A binder for this site on the SIS domain-containing protein from Holdemanella had to satisfy two kinds of chemistry. The target's helices and strands presented leucine, isoleucine and phenylalanine side chains, which favor burial, while the adjoining loops offered asparagine amides and backbone groups, which need hydrogen-bond partners. Every structure and outcome described here was computed, and none came from a binding measurement.

Target sequence: MTIRNINVEQLNVILSLIQNAKHVLVCAVGNTIPVVLDCMFKFNEIGISTFTSTIWENQASYALGLDSNDVVIAISNSGESSQVLAVFREMKKRHVHTIGITNTLEDSQDQISQCEELYASLKV

Starting design, an 86-residue minibinder: SAKEKLKEIIDEKFDVFDEAVKAQPEAFDLLKVLFRNKINLLMQEFFQEERENGGEMSEEELEEFYEELQEHIEERFAEGKEIKNA

The two are predicted to dock like this:
């Protein structure tokens, strides 16, 4: 496997989803919380309405109010936690777009292949 | 070395970033945020492992390497902005 396996066509779809999203949630647990806070600030600076919280329950509560006009982005170092995966399953049920930014291929890719919505991982 | 491997991975991500900017220059700001998130994730993992596993670098050496990386990262983003403006 090469660490250059980012598909440009998938990236273009991700860009379109984010640019057209009414609301964006960025979520993570544990040590990646600082990354999602930075992401929230930078997205809001460029006009993309973005929410996150240092408290998981606030992230999860926000996710339950989203719909097909919205996007959830999960950021993870080593793969998806059970908390994040539970949110992704509920988002798929509600037809909310899901995007993963991760260092691992398999869990994020499997969720995309089971869903009609595109999901790209910026792979290591 | 672990330092050289991280630099190679980061440069590979920037090669993809540059191609994405060429393909869609108007998305530069969004592309920059997305790729910065990925790079921040890679750096967080590297420095956490070095501190927790008792790597060969001192705290001073880790700090110097972090600053070296940040300068390089900003140079690569500036190169991408030149691509956007071309």
């Amino acid at each position: 496997m090469t660490i250059r396996n980012i598909n440009v066509e998938q990236l273009n779809v991700i860009l379109s989803l984010i640019q057209n999203a009414k609301h964006v949630l960025v979520c993570a647990v544990g040590n990646t919380i600082p990354v999602v806070l930075d992401c929230m600030f930078k997205f809001n600076e460029i006009g993309i309405s973005t929410f996150t919280s240092t408290i998981w329950e606030n992230q999860a509560s926000y996710a339950l109010g989203l719909d097909s006009n919205d996007v959830v982005i999960a950021i993870s170092n080593s793969g998806e936690s059970s908390q994040v995966l539970a949110v992704f399953r509920e988002m798929k049920k509600r037809h909310v777009h899901t995007i993963g930014i991760t260092n691992t291929l398999e869990d994020s890719q499997d969720q995309i292949s089971q869903c009609e919505e595109l999901y790209a991982s910026l792979k290591v | 070395s672990a330092k050289e491997k991280l630099k190679e991975i980061i440069d590979e991500k920037f090669d993809v970033f540059d191609e994405a900017v060429k393909a869609q220059p108007e998305a530069f700001d969004l592309l920059k945020v997305l790729f910065r998130n990925k790079i921040n994730l890679l750096m967080q993992e590297f420095f956490q492992e070095e501190r927790e596993n008792g790597g060969e670098m001192s705290e001073e050496e880790l700090e110097e390497f972090y600053e070296e990386l940040q300068e390089h990262i900003e140079e690569r983003f500036a190169e991408g902005k030149e691509i956007k403006n071309a």

Each mutant was made from, and compared with, the best binder so far, called the template.

## Mutant 1: Q44H

Q44H, in the binder's second helix, left computed binding essentially unchanged. Gln44 had hydrogen-bonded to target Asn77 and the backbone of target Asn31. Histidine kept the backbone bond and traded the Asn77 bond for packing against Asn31, apparently an even exchange. The starting design remained the template.

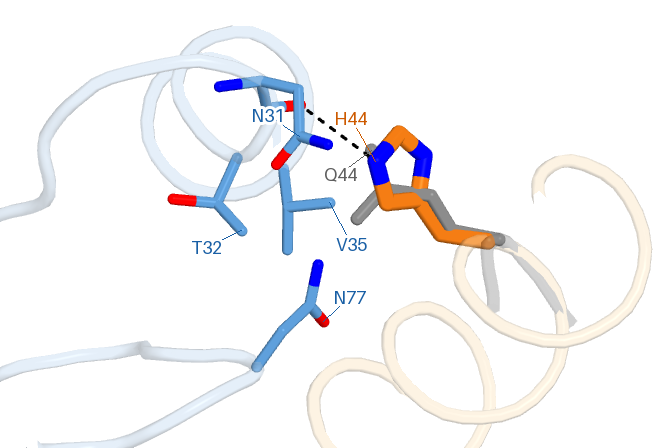
Q44H, with the old side chain in gray, the new one in orange, and target Asn31, Thr32, Val35 and Asn77 in blue. Each close-up shows one of several predicted models, with close polar atoms joined by dashes; the text goes by what most predictions agree on, which may be fewer bonds.

## Mutant 2: E45G

E45G, one position along, was predicted to stabilize the complex greatly. Glu45 had hydrogen-bonded to target Asn103, whereas glycine only grazed target Asn77, and binder Gln44 lost its bond to the target backbone. However, binder Asn37, Asn40 and Leu41 gained packing against target Ile75, Val35 and Ile101, respectively. Removing the side chain may have let the helix settle more snugly. This mutant became the template.

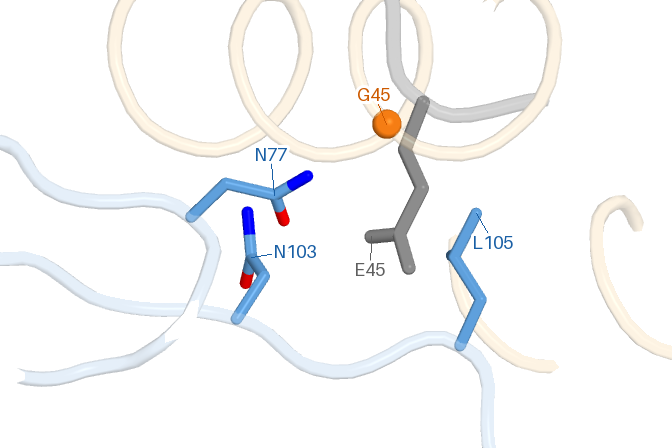
E45G beside target Asn77, Asn103 and Leu105.

## Mutant 3: I9Q

Computed binding went up with I9Q, in the first helix. Ile9 had lacked a consistent partner, but glutamine lay against target Val124. Binder Lys38 also gained a hydrogen bond to the backbone of target Leu122, while binder Leu42 eased away from target Asn103. A better hold on the target's C-terminal loop was a plausible cause, and I9Q was carried forward.

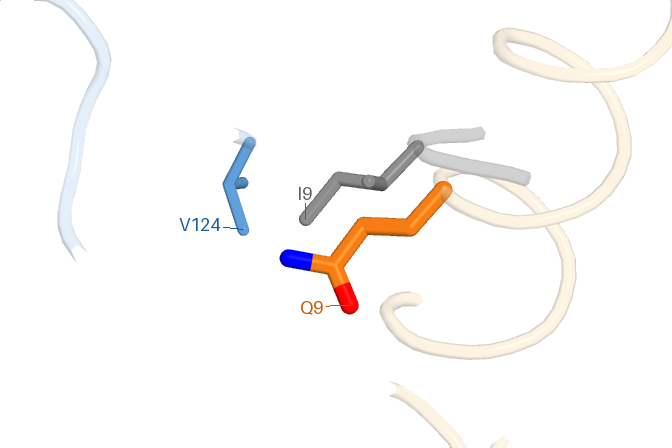
I9Q with target Val124.

## Mutant 4: L42R

L42R, in the second helix, ranked lower and was dropped. Leu42 had only brushed target Asn103 and Val124, and arginine retained just the faint Asn103 contact. The cost seemed indirect: binder Gln9 and Lys38 lost their packing against target Val124 and Ile101, respectively, and binder Lys13 lost a hydrogen bond to the backbone of target Lys123.

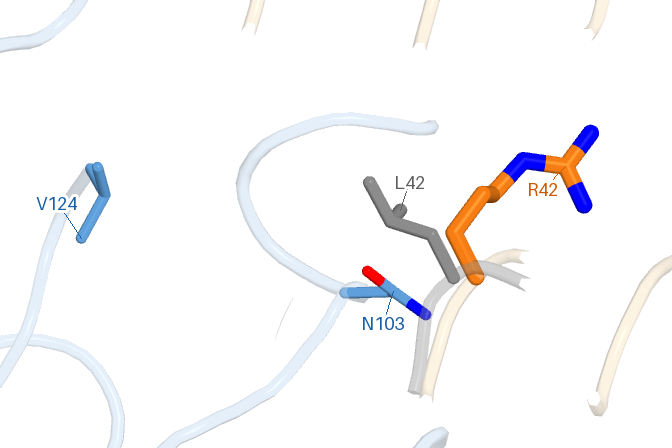
L42R near target Asn103 and Val124.

## Mutant 5: E12D

E12D, in the first helix, was predicted to be harmless but brought no gain, so the template stood. Glu12 had formed a salt bridge with target Arg4, and the shorter aspartate found no lasting partner. The ion pair probably contributed little, as is common when water competes for the charges.

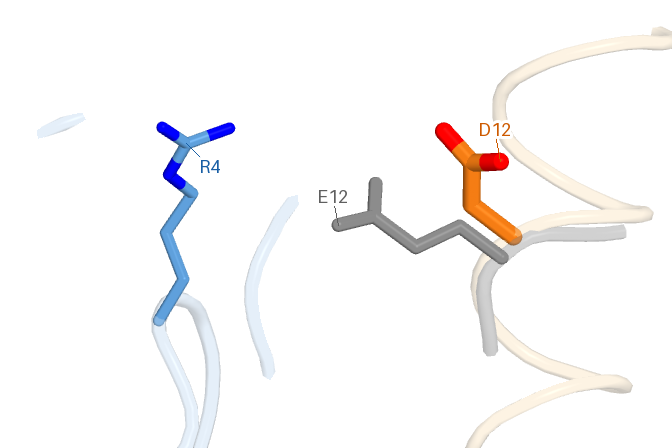
E12D with target Arg4.

## Mutant 6: Q44H

Repeated on the template carrying E45G+I9Q, Q44H was predicted to destabilize the complex severely and was discarded. Gln44 had simply rested against target Asn31. Histidine hydrogen-bonded to that residue and also touched target Thr32 and Val35, but binder Asn37 and Asn40 lost the packing that had arrived with E45G. Histidine may have disturbed the helix's new seating, which would explain why the same substitution had been neutral earlier.

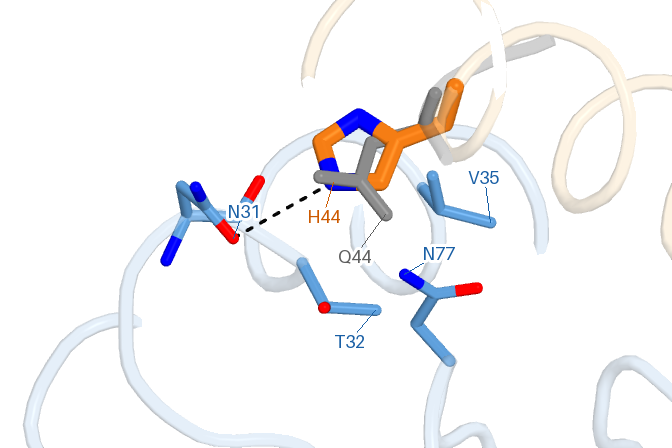
Q44H among target Asn31, Thr32, Val35 and Asn77.

## Mutant 7: L41V

The modelled interface deteriorated sharply with L41V, in the second helix. Leu41 had nestled among target Ile75, Ser76, Asn77, Ile101, Thr102 and Asn103, with its backbone hydrogen-bonded to Asn103. Valine kept only the packing against Asn103, and binder Gln9, Lys13 and Lys38 also lost contacts. Valine was probably too short to fill this space. Leucine stayed.

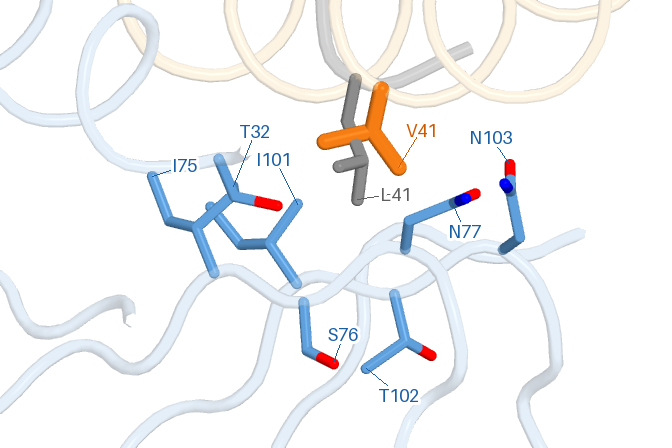
L41V with target Ile75, Ser76, Asn77, Ile101, Thr102 and Asn103.

## Mutant 8: D29S

With D29S, early in the second helix, computed binding went down steeply, and the template was kept. Aspartate and serine both lay against target Ile46, so local contacts did not explain the drop. Farther away, binder Gln9, Lys13 and Lys38 lost interactions with the target's C-terminal loop, which suggested a shift of the binder as a whole.

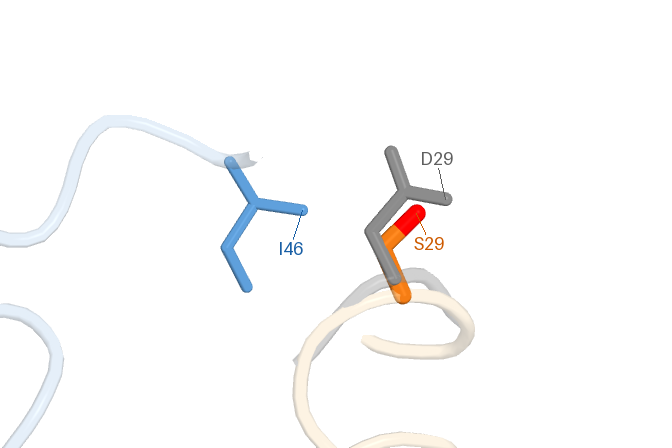
D29S beside target Ile46.

## Mutant 9: L41I

L41I was predicted to be harmful and was not retained. Isoleucine preserved leucine's contacts with target Ile75, Asn77 and Asn103 but missed Ser76, Ile101 and Thr102. Hydrogen bonds from binder Lys38 to target Asn103 and from binder Asn40 to target Asp38 also disappeared. Since the two side chains are isomers, shape was the likely problem: isoleucine, like valine, branches next to the backbone.

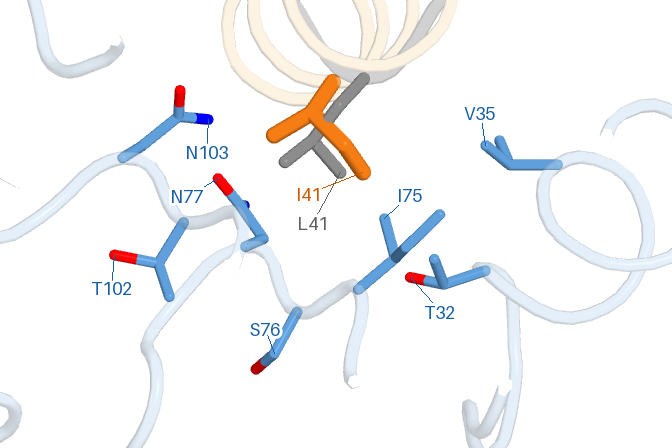
L41I with target Ile75, Ser76, Asn77, Thr102 and Asn103.

## Mutant 10: N37T

The modelled interface improved with N37T, in the middle of the second helix, and this mutant became the template. Asn37 had touched target Cys39 and Ile75, while threonine touched only Cys39, so the contacts did not account for the gain. Threonine is less polar than asparagine and may have been cheaper to bury in these largely nonpolar surroundings.

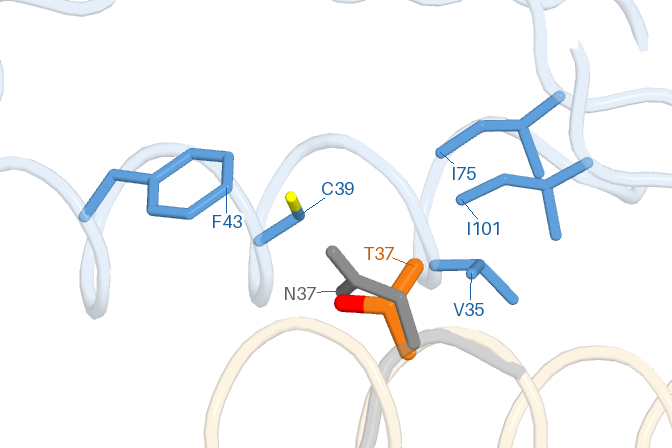
N37T among target Val35, Cys39, Phe43, Ile75 and Ile101.

## Mutant 11: V33L

V33L, a helical turn earlier, ranked far lower and was set aside. Leucine kept valine's contacts with target Lys42 and Phe43 and added Ile46, and binder Leu30 gained packing too. Yet binder Thr37 parted from target Cys39, and binder Gln44 lost a hydrogen bond to target Thr32. The extra bulk may have wedged the rest of the helix outward.

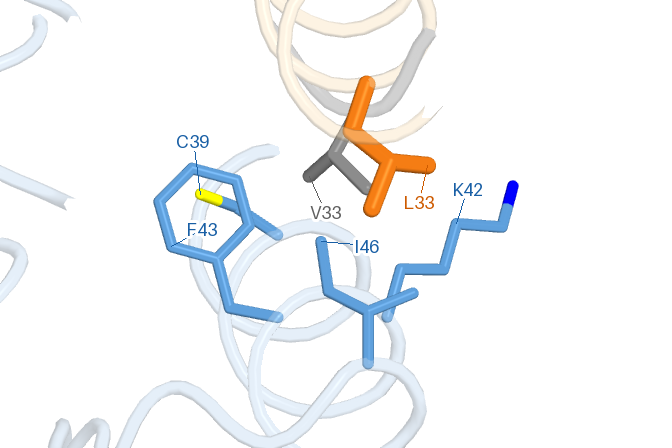
V33L near target Cys39, Lys42, Phe43 and Ile46.

## Mutant 12: A20V

A20V, in the first helix, made no appreciable difference to computed binding. Alanine had scarcely reached target Leu11, and valine sat firmly against it. This added hydrophobic contact apparently offered little net benefit, and the template kept Ala20.

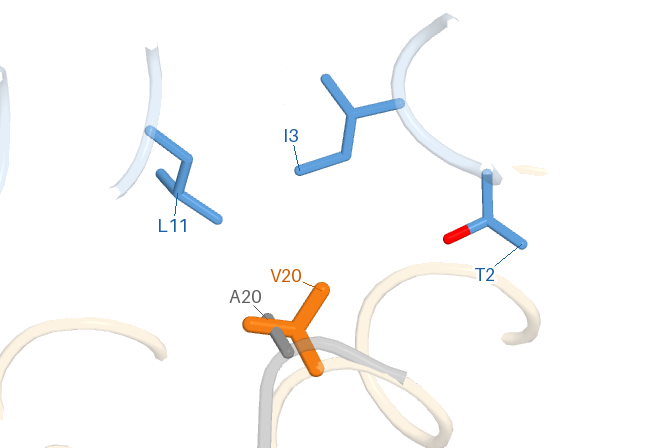
A20V with target Thr2, Ile3 and Leu11.

## Mutant 13: L34W

L34W, in the second helix, ranked level with the template and was not adopted. Leu34 had leaned on target Ile18, and tryptophan also reached target Ile14, Ile73, Ile99 and Ile101. Meanwhile, binder Lys38 lost its hydrogen bonds to target Asn103 and the Thr102 backbone. The wider hydrophobic coverage and the polar losses may have cancelled.

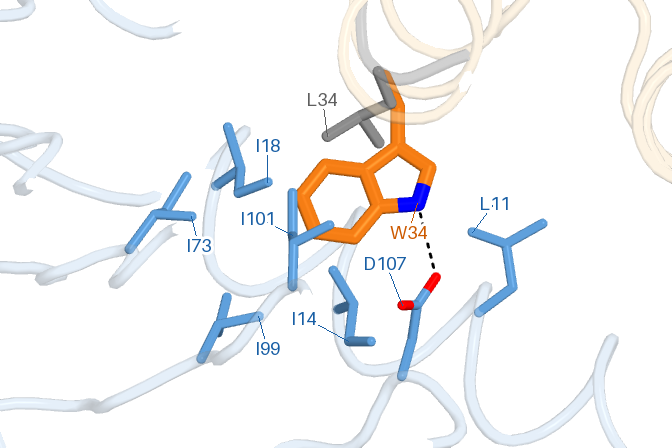
L34W among target Ile14, Ile18, Ile73, Ile99 and Ile101.

## Mutant 14: L41M

L41M was predicted to destabilize the complex, so leucine remained. Methionine held on to target Ile75, Ile101, Thr102 and Asn103 but gave up Ser76 and Asn77, and binder Gln44 lost its bond to target Thr32. Like valine and isoleucine, the flexible, unbranched chain seemed unable to cover the whole surface that leucine had spanned.

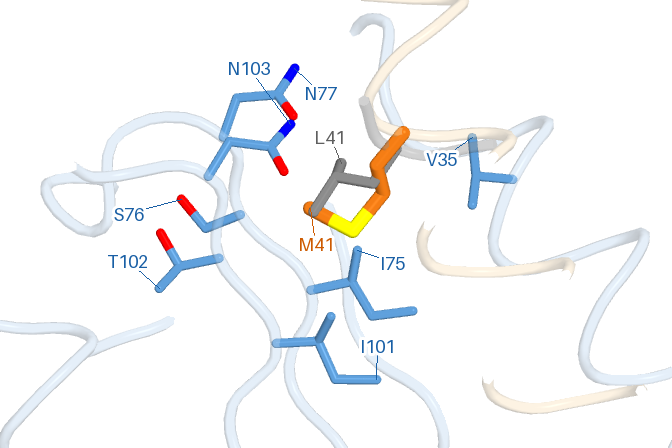
L41M with target Ile75, Ser76, Asn77, Ile101, Thr102 and Asn103.

## Mutant 15: L34F

Computed binding held steady with L34F, and the template was unchanged. Phenylalanine kept leucine's contact with target Ile18 and added Leu11, Ile14 and Ile101, without losses elsewhere. Together with L34W, this suggested that the position had room for an aromatic ring but gained little from one.

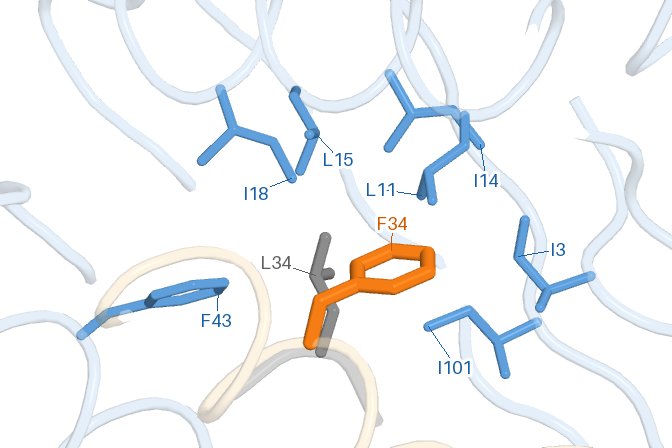
L34F among target Leu11, Ile14, Ile18 and Ile101.

## Mutant 16: E19R

E19R, in the first helix, was predicted to be neither helpful nor harmful and was not carried forward. Glu19 had made no persistent contact, and arginine merely skimmed target Arg4 and Asn5. The position was probably too peripheral for a charge reversal to matter.

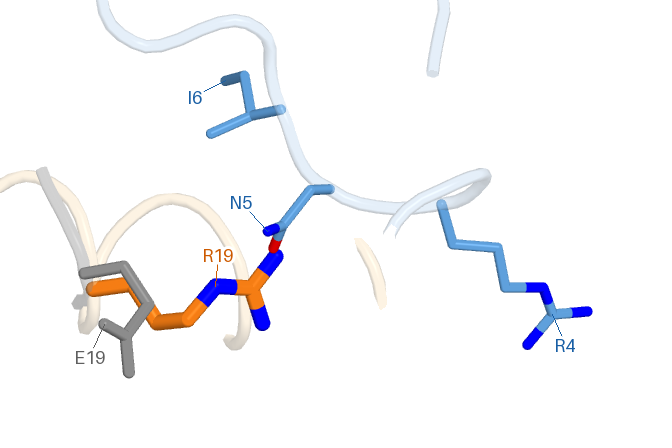
E19R near target Arg4, Asn5 and Ile6.

## The resulting design

The best design carried I9Q+N37T+E45G. It ranked far higher than the starting design, and its interface was predicted with confidence.

Final sequence: SAKEKLKEQIDEKFDVFDEAVKAQPEAFDLLKVLFRTKINLLMQGFFQEERENGGEMSEEELEEFYEELQEHIEERFAEGKEIKNA

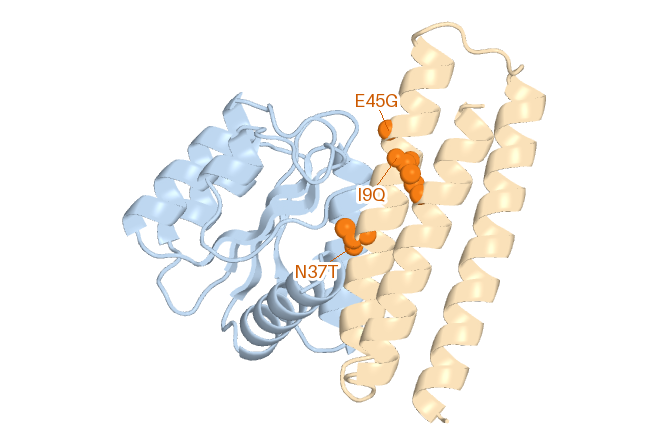
The whole final complex, with the target in pale blue, the binder in pale orange and the side chains that differ from the start as orange spheres.

## What this target wanted from a binder

The predictions favored an interface carried by the binder's second helix. Its nonpolar Leu30, Leu31, Val33, Leu34 and Phe35 covered the target patch formed by Leu11, Leu15, Ile18 and Phe43, while its Lys38, Asn40, Gln44 and Gln48 supplied hydrogen bonds. From the first helix, Gln9 and Lys13 held the target's C-terminal loop.

Fit appeared to matter more than added contact. The preferred binder residues were leucine at 41, compact valine at 33, threonine at 37, glycine at 45, aspartate at 29 and glutamine at 9 and 44. Position 34 accepted leucine or an aromatic side chain, and positions 12, 19 and 20 tolerated the substitutions tried. The predictions argued against shortening or reshaping Leu41, enlarging Val33, placing serine at 29 or arginine at 42, and combining histidine at 44 with E45G+I9Q.